# Mutating a minibinder against a bacterial GAF domain-containing protein

Target, a bacterial GAF domain-containing protein: MELNAIAAHHAAITQKLNQIATDSGLHSLLVMQSMPNEMVVFAANTQEIYSPGDAGPKSNQAGCHELYCERVIDTNQPLLVGDARTDAEWQGNEDLVKFDLGTYYGVPIHCQGQAVGTVCALNRSPVDFHQGRPSVVEQIDALRAEIEALLHQESAR

Starting minibinder: SLEEYLKIKREILKEKLRYLAREAKKYKPKDVAETIEFFLALIDIAAEDAREQGREKGIDEEEAEKAAFEKNNKRAEELIEMFEEAVAKQ

In silico complex, binder last:
Amino acid sequence: MELNAIAAHHAAITQKLNQIATDSGLHSLLVMQSMPNEMVVFAANTQEIYSPGDAGPKSNQAGCHELYCERVIDTNQPLLVGDARTDAEWQGNEDLVKFDLGTYYGVPIHCQGQAVGTVCALNRSPVDFHQGRPSVVEQIDALRAEIEALLHQESAR
Amino acid sequence: SLEEYLKIKREILKEKLRYLAREAKKYKPKDVAETIEFFLALIDIAAEDAREQGREKGIDEEEAEKAAFEKNNKRAEELIEMFEEAVAKQ
């Protein structure tokens, strides 16, 4: 099941991304859909880089480096990149190279035991995602759980 | 009006994507068809999202919607090219 199954909740999800971004000062808060060859933006906070429908090719495409969210999907685990500029593993990453977004936290969204997408945050400057009450980690986990509940409701119909 | 014009343009785009998705299923590049179908579902959402973000920024909602349509129309052309290249290699 894809995130378009919860399209009726798109505005509410976007508002939560905006609230997290405003409260934390982070540049990007995104919900991404995994497709076989790309990651597609389902929802984004208000900012100048990402909007619904934008996509980035996965590393299975010629000449394309691994995306942060691609790693989250493939490992089915949270990913925290403190500063990609200091990590050879992330050299050539398009978000880093094009937009200077070297700081990332993301978690997989599950539907029926499969990672179908991600909830994530990106920033140009390093941040402590565990700071605050609630922290960005906690807010992202809560939003992921809410999205998973909505997907579960749609699958039971 | 600009709003009515953009609605018509979106419906034309959506019909192109529906046709392309049906053709992709016929030739069994399933991953291409899935990608097109997901993108198709985002066309109206992206328009409403652009209007809402325009209101939040104090930007003309219809100009924001127009910019979103132009971006997504360009991406649709890229998907069409990808599909045509995949079919040609079969």

All structures and binding outcomes here were computed, not measured.

## Tyrosine 19 to glutamate

The binder's Tyr19, in helix 1, had no stable contact with the target. Predicted binding was stronger with glutamate, and this variant became the baseline. Glu19 made no contact either, though the backbone of binder Phe38 gained a hydrogen bond to target Asn4. Any benefit was probably indirect.

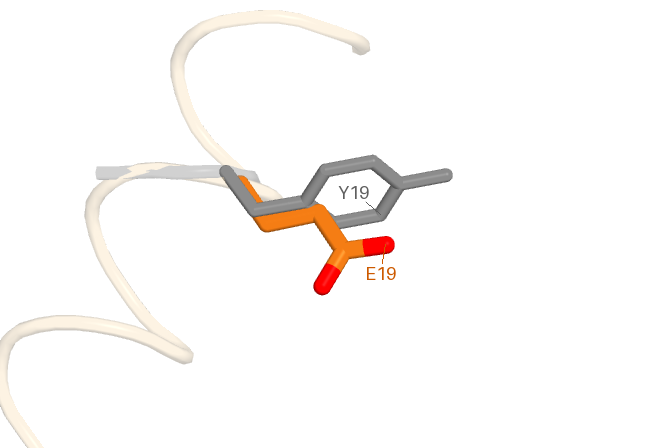
Tyrosine 19 to glutamate, with no target residue near enough to draw; close-ups show old side chains in gray, new ones in orange and target residues in blue. Each close-up shows one of several predicted models, with close polar atoms joined by dashes; the text goes by what most predictions agree on, which may be fewer bonds.

## Glutamate 37 to serine, alanine 41 to isoleucine, asparagine 72 to aspartate

In binder helix 2, Glu37 grazed target Asn4 and Ala41 rested against it. Asn72, in helix 3, brushed target Pro52 and Gly53. The variant came out far behind in the prediction. Ile41 still met Asn4, but Ser37 and Asp72 made no lasting contact, and binder Lys71 lost its hydrogen bond to the Pro52 backbone. No single mutation could be blamed.

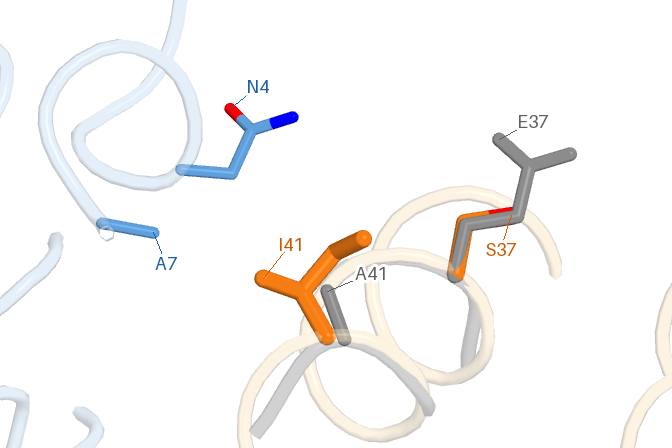
Alanine 41 to isoleucine and glutamate 37 to serine, with target Asn4 and Ala7.

## Glutamate 34 to aspartate, glutamate 37 to phenylalanine

Binder Glu34 lightly touched target Glu2, Met35 and Pro36, while Glu37 skimmed Asn4. The pair was predicted to weaken binding greatly. Both new residues reached target Met1, as did binder Phe38, which left Glu2. The fit around the target's N-terminus may have been disturbed.

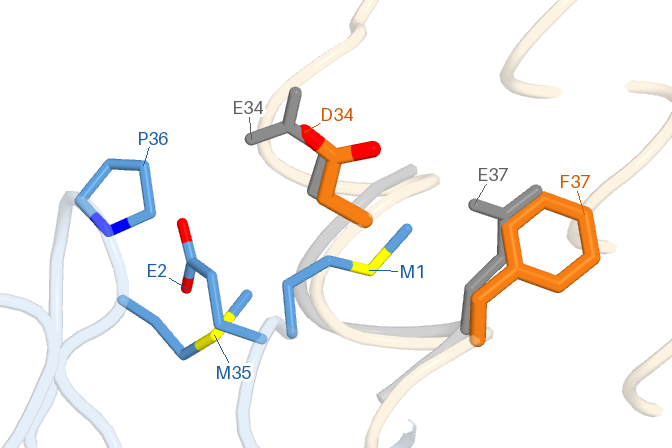
Glutamate 34 to aspartate and glutamate 37 to phenylalanine, with target Met1, Glu2, Met35 and Pro36.

## Aspartate 31 to glutamine, alanine 41 to methionine, glutamate 52 to isoleucine

Along binder helix 2, Asp31 lay against target Pro36, Ala41 against Asn4, and Glu52 just reached Ala11. Predicted binding was essentially unchanged, so the baseline stayed. Gln31 kept Pro36, Met41 extended to target Ala7 and Phe42, and Ile52 touched nothing consistently. Position 41 apparently had room for a flexible side chain.

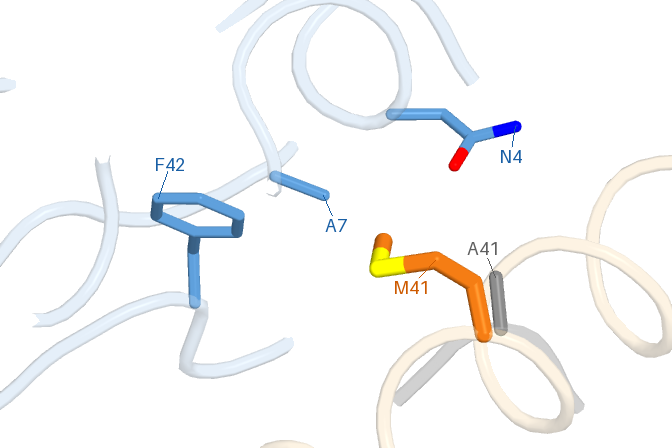
Alanine 41 to methionine, with target Asn4, Ala7 and Phe42.

## Lysine 9 to glutamine, arginine 22 to glutamate, lysine 71 to arginine

Binder Lys9 and Arg22, in helix 1, lay outside the interface. Lys71 formed a salt bridge with target Asp54 and a hydrogen bond to the Pro52 backbone. The calculation favored this variant, and all three mutations were carried forward.

Gln9 and Glu22 stayed clear of the target, and Arg71 only brushed its Ser51 and Asp54, so contacts did not explain the gain. Removing positive charge from helix 1 might have helped, but that was not tested alone.

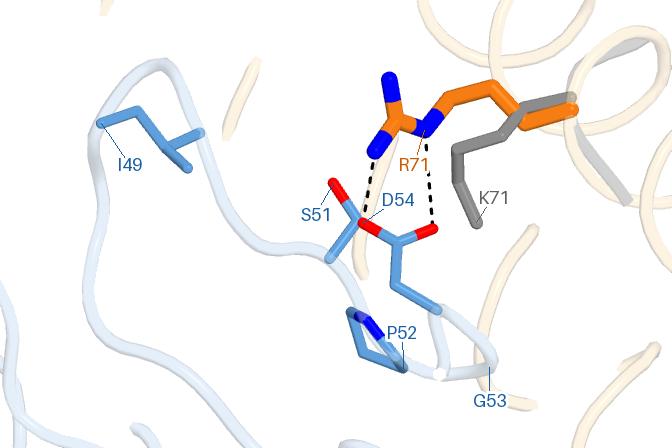
Lysine 71 to arginine, with target Ser51, Pro52, Gly53 and Asp54.

## Leucine 79 to histidine

Binder Leu79, in helix 3, made glancing contact with target Glu38. Histidine was predicted to weaken binding, even though it hydrogen-bonded to Glu38. That bond may not have repaid the cost of shedding water, or leucine may have better supported the binder's own helix packing.

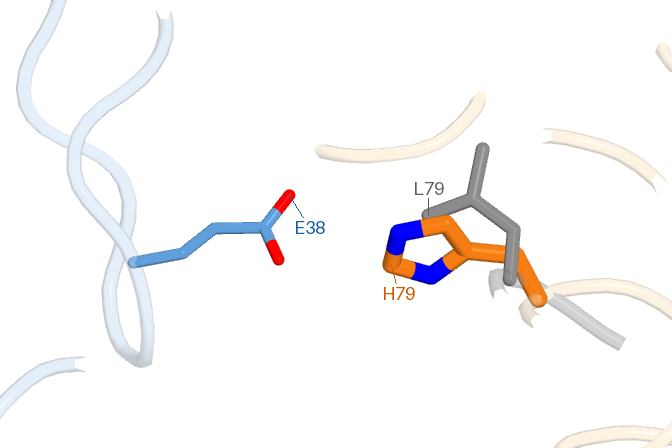
Leucine 79 to histidine, with target Glu38.

## Leucine 42 to methionine

Binder Leu42, in helix 2, sat against Phe42 on a target strand. The prediction was about level with the baseline, and the mutation was not kept. Met42 retained that contact and added target Pro52, suggesting that either greasy side chain could cover the aromatic ring.

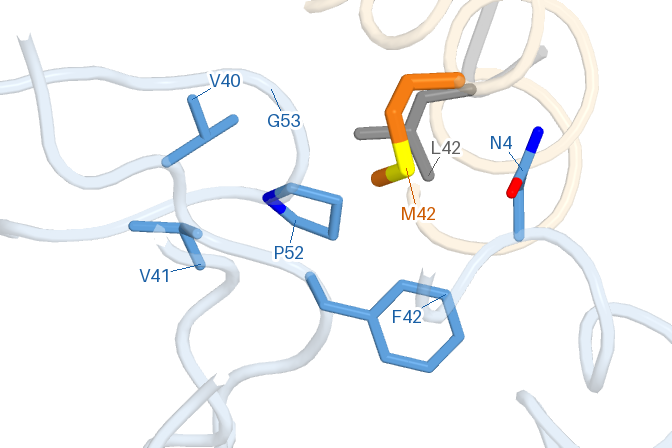
Leucine 42 to methionine, with nearby target residues including Val40, Phe42 and Pro52.

## Leucine 42 to serine, glutamate 56 to tyrosine, arginine 71 to lysine

Binder Leu42 covered target Phe42, Glu56 hydrogen-bonded to Thr46, and Arg71 grazed Ser51 and Asp54. Predicted binding was much weaker. Tyr56 leaned on Thr46 and Lys71 restored the Asp54 salt bridge, but Ser42 lost the aromatic contact. Since methionine had been tolerated there, small, polar serine was a plausible culprit, though it was not isolated.

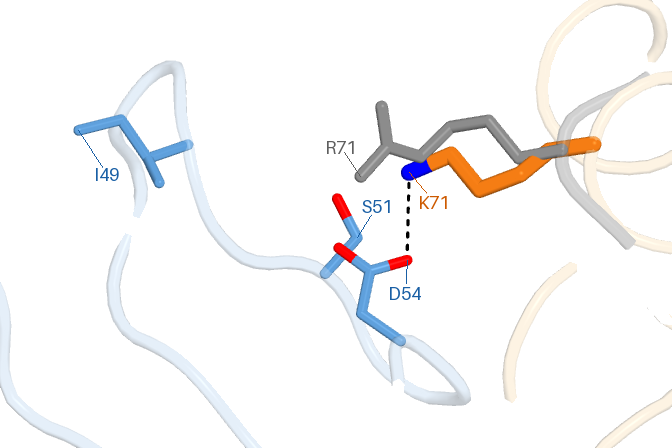
Arginine 71 to lysine, with target Ile49, Ser51 and Asp54.

## Glutamate 34 to aspartate, arginine 71 to tryptophan

Binder Glu34 had light contact with target Glu2 and Met35, as did Arg71 with Ser51 and Asp54. This variant came out behind in the prediction. Asp34 sat near the like-charged Glu2, and Trp71 lay against Asp54 with no positive charge to offer it. Either could have hurt.

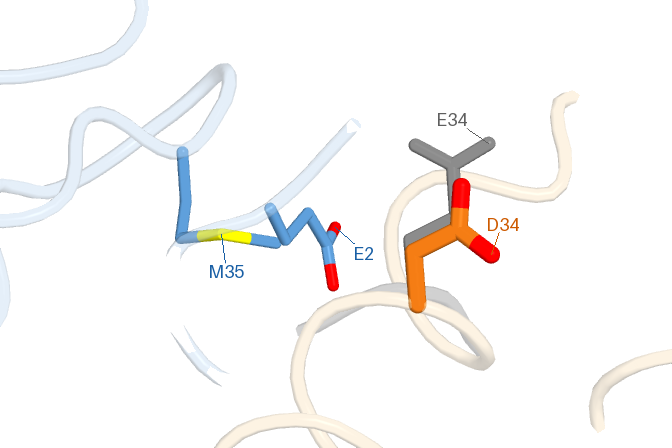
Glutamate 34 to aspartate, with target Glu2 and Met35.

## Threonine 35 to tryptophan, isoleucine 45 to phenylalanine

Binder Thr35 touched target Glu38, and Ile45 nestled against Ala7 and His10 on a target helix. The calculation strongly disfavored the pair. Trp35 met target Met35 instead, and Phe45 added Pro52, while binder Ala41 and Asp49 lost Asn4 and His10, respectively. The large rings may have pushed helix 2 out of its seat.

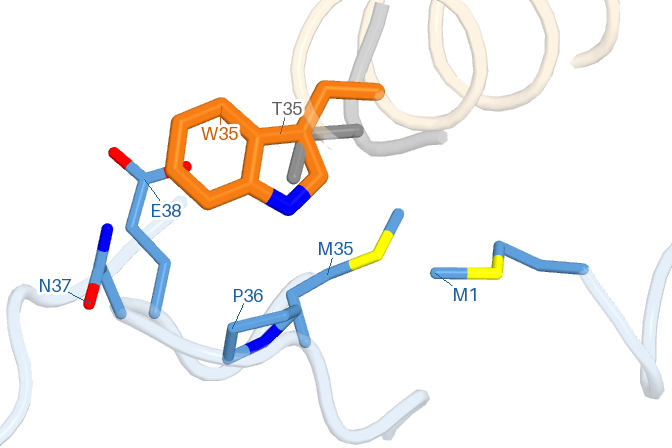
Threonine 35 to tryptophan, with target residues including Met35, Pro36 and Glu38.

## Phenylalanine 39 to leucine, aspartate 49 to valine, leucine 79 to phenylalanine

Binder Phe39 lay over target Gly53, Asp49 touched His10 and Pro52, and Leu79 skimmed Glu38. Together, the mutations were predicted to weaken binding sharply. Leu39 hardly reached Gly53, Val49 lost His10, and Phe79 had no stable contact. A flat ring may suit the exposed backbone of a glycine, and an acid may suit histidine, but the effects could not be separated.

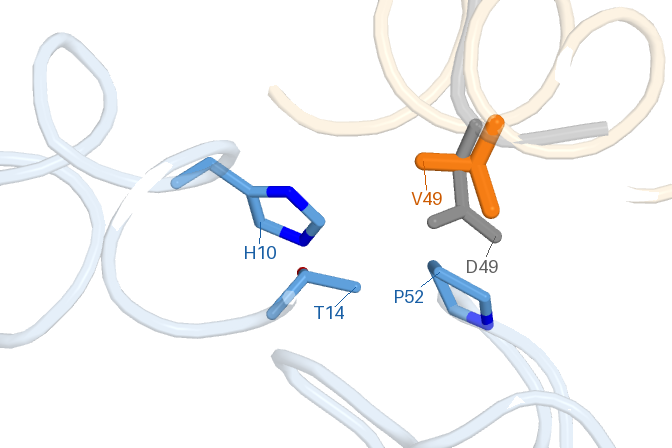
Aspartate 49 to valine, with target His10, Thr14 and Pro52.

## Aspartate 49 to glutamate, glutamine 53 to glutamate

Binder Asp49 met target His10 and Pro52, while Gln53 hydrogen-bonded to Thr46 and the backbone of Ala44 and Thr46. Predicted binding hardly moved, and the baseline stood. Glu49 hydrogen-bonded to target His10 and Thr14, and Glu53 to Thr46 and the Gln47 backbone. Binder Phe38 and Ile45 lost some packing, perhaps offsetting the new bonds.

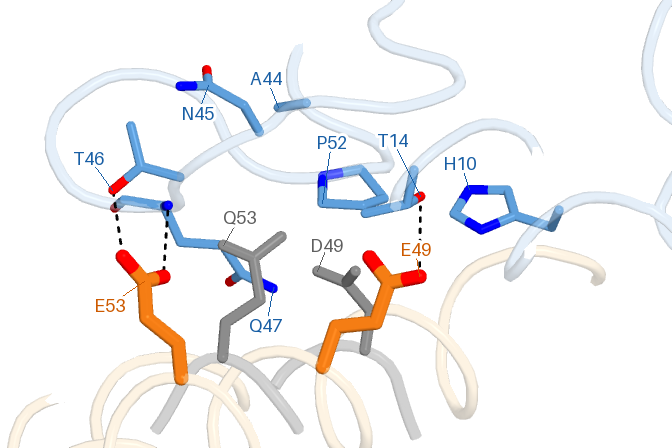
Aspartate 49 and glutamine 53 to glutamate, with target residues including His10, Thr14, Thr46 and Gln47.

## Alanine 41 to threonine, isoleucine 45 to lysine, arginine 75 to histidine

Binder Ala41 touched target Asn4, and Ile45 touched Ala7 and His10. Arg75, in helix 3, formed a salt bridge with target Glu38, hydrogen-bonded to the Gly53 backbone and rested on Ala55. The variant fell far behind in the prediction, which gave no reliable pose from which to read contacts. Lysine would have put charge into a packed site, and histidine is shorter than arginine and mostly neutral, so either was a plausible cause.

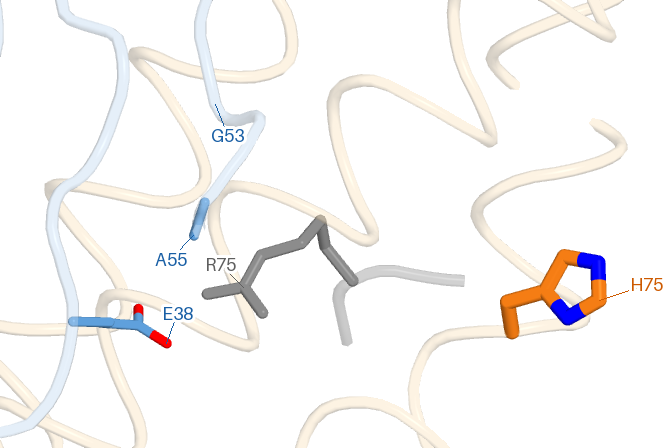
Arginine 75 to histidine, overlaid on the earlier design's pose, with target Glu38, Gly53 and Ala55.

## Glutamate 56 to threonine

Binder Glu56, late in helix 2, hydrogen-bonded to target Thr46. The calculation had no real preference, so glutamate stayed. Thr56 made no lasting contact, suggesting that this peripheral bond contributed little.

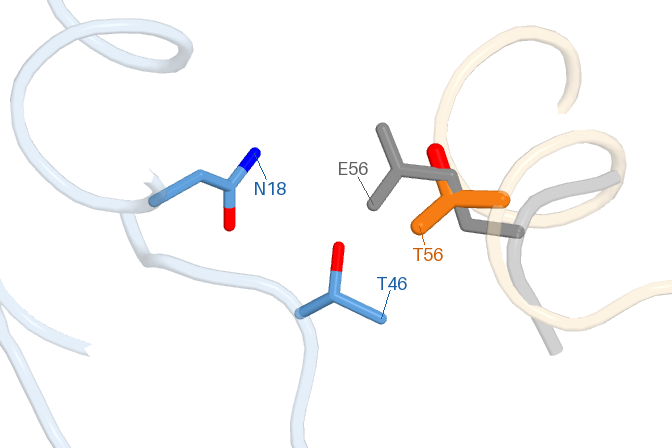
Glutamate 56 to threonine, with target Asn18 and Thr46.

## Proline 29 to leucine, glutamate 48 to alanine

Neither binder Pro29, in a loop, nor Glu48, in helix 2, had a stable target contact. The pair was predicted to strengthen binding and became the baseline. The new residues also stayed off the target, while binder Arg71 settled against Ser51 and Glu34 neared the like-charged Glu2. These shifts did not clearly explain the gain, although alanine's preference for helices might have steadied helix 2.

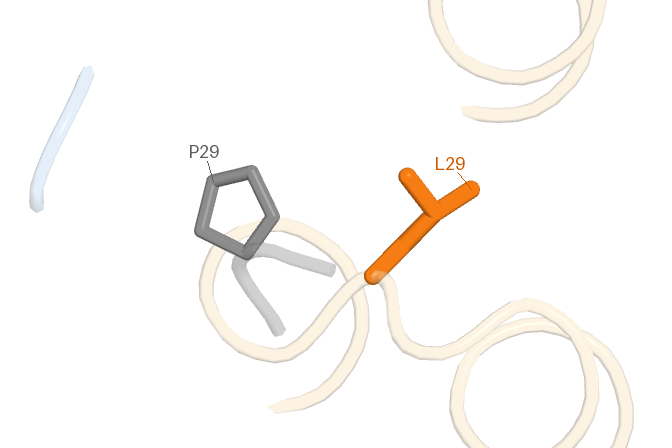
Proline 29 to leucine, with the old binder overlaid on the new pose and no target residue near enough to draw.

## What the predictions favored

That last variant was the best overall, with a confidently modelled interface and much stronger predicted binding than the start. It carried Gln9, Glu19, Glu22, Leu29, Ala48 and Arg71, of which only Arg71 touched the target.

Final minibinder: SLEEYLKIQREILKEKLRELAEEAKKYKLKDVAETIEFFLALIDIAAADAREQGREKGIDEEEAEKAAFERNNKRAEELIEMFEEAVAKQ

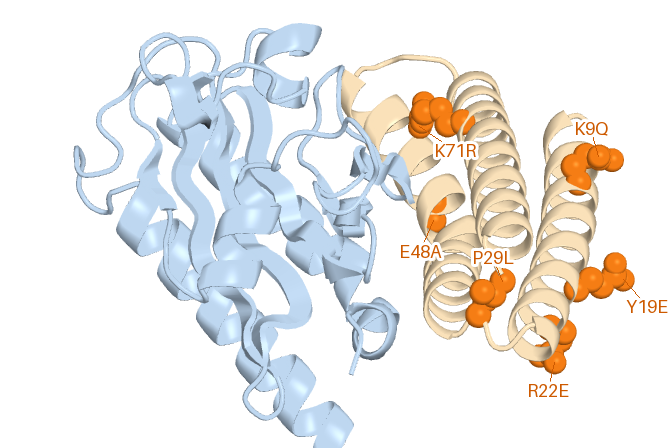
The final complex, with the target in pale blue, the binder in pale orange and side chains that differ from the start as orange spheres.

The predictions favored keeping the hydrophobic face of binder helix 2 and making changes around it. Phe38, never mutated, lay against target Glu2, Leu3, Asn4, Gln33, Met35 and Val40. The favored arrangement also had an aromatic at 39 over target Gly53, leucine or methionine at 42 on target Phe42, and isoleucine at 45 against Ala7 and His10.

Around that core, the calculations supported an acid at binder position 49 near target His10, a hydrogen-bonding side chain at 53 for Thr46, and arginine at 75 for Glu38. Arginine or lysine at 71 suited the target's Ser51–Asp54 stretch.

Histidine at binder position 79 was disfavored on its own. Variants with serine at 42, large rings at 35 and 45, lysine at 45 or aspartate at 34 also fell behind, but each carried other mutations, so those warnings are less certain. Extra contacts alone were a poor guide to predicted binding.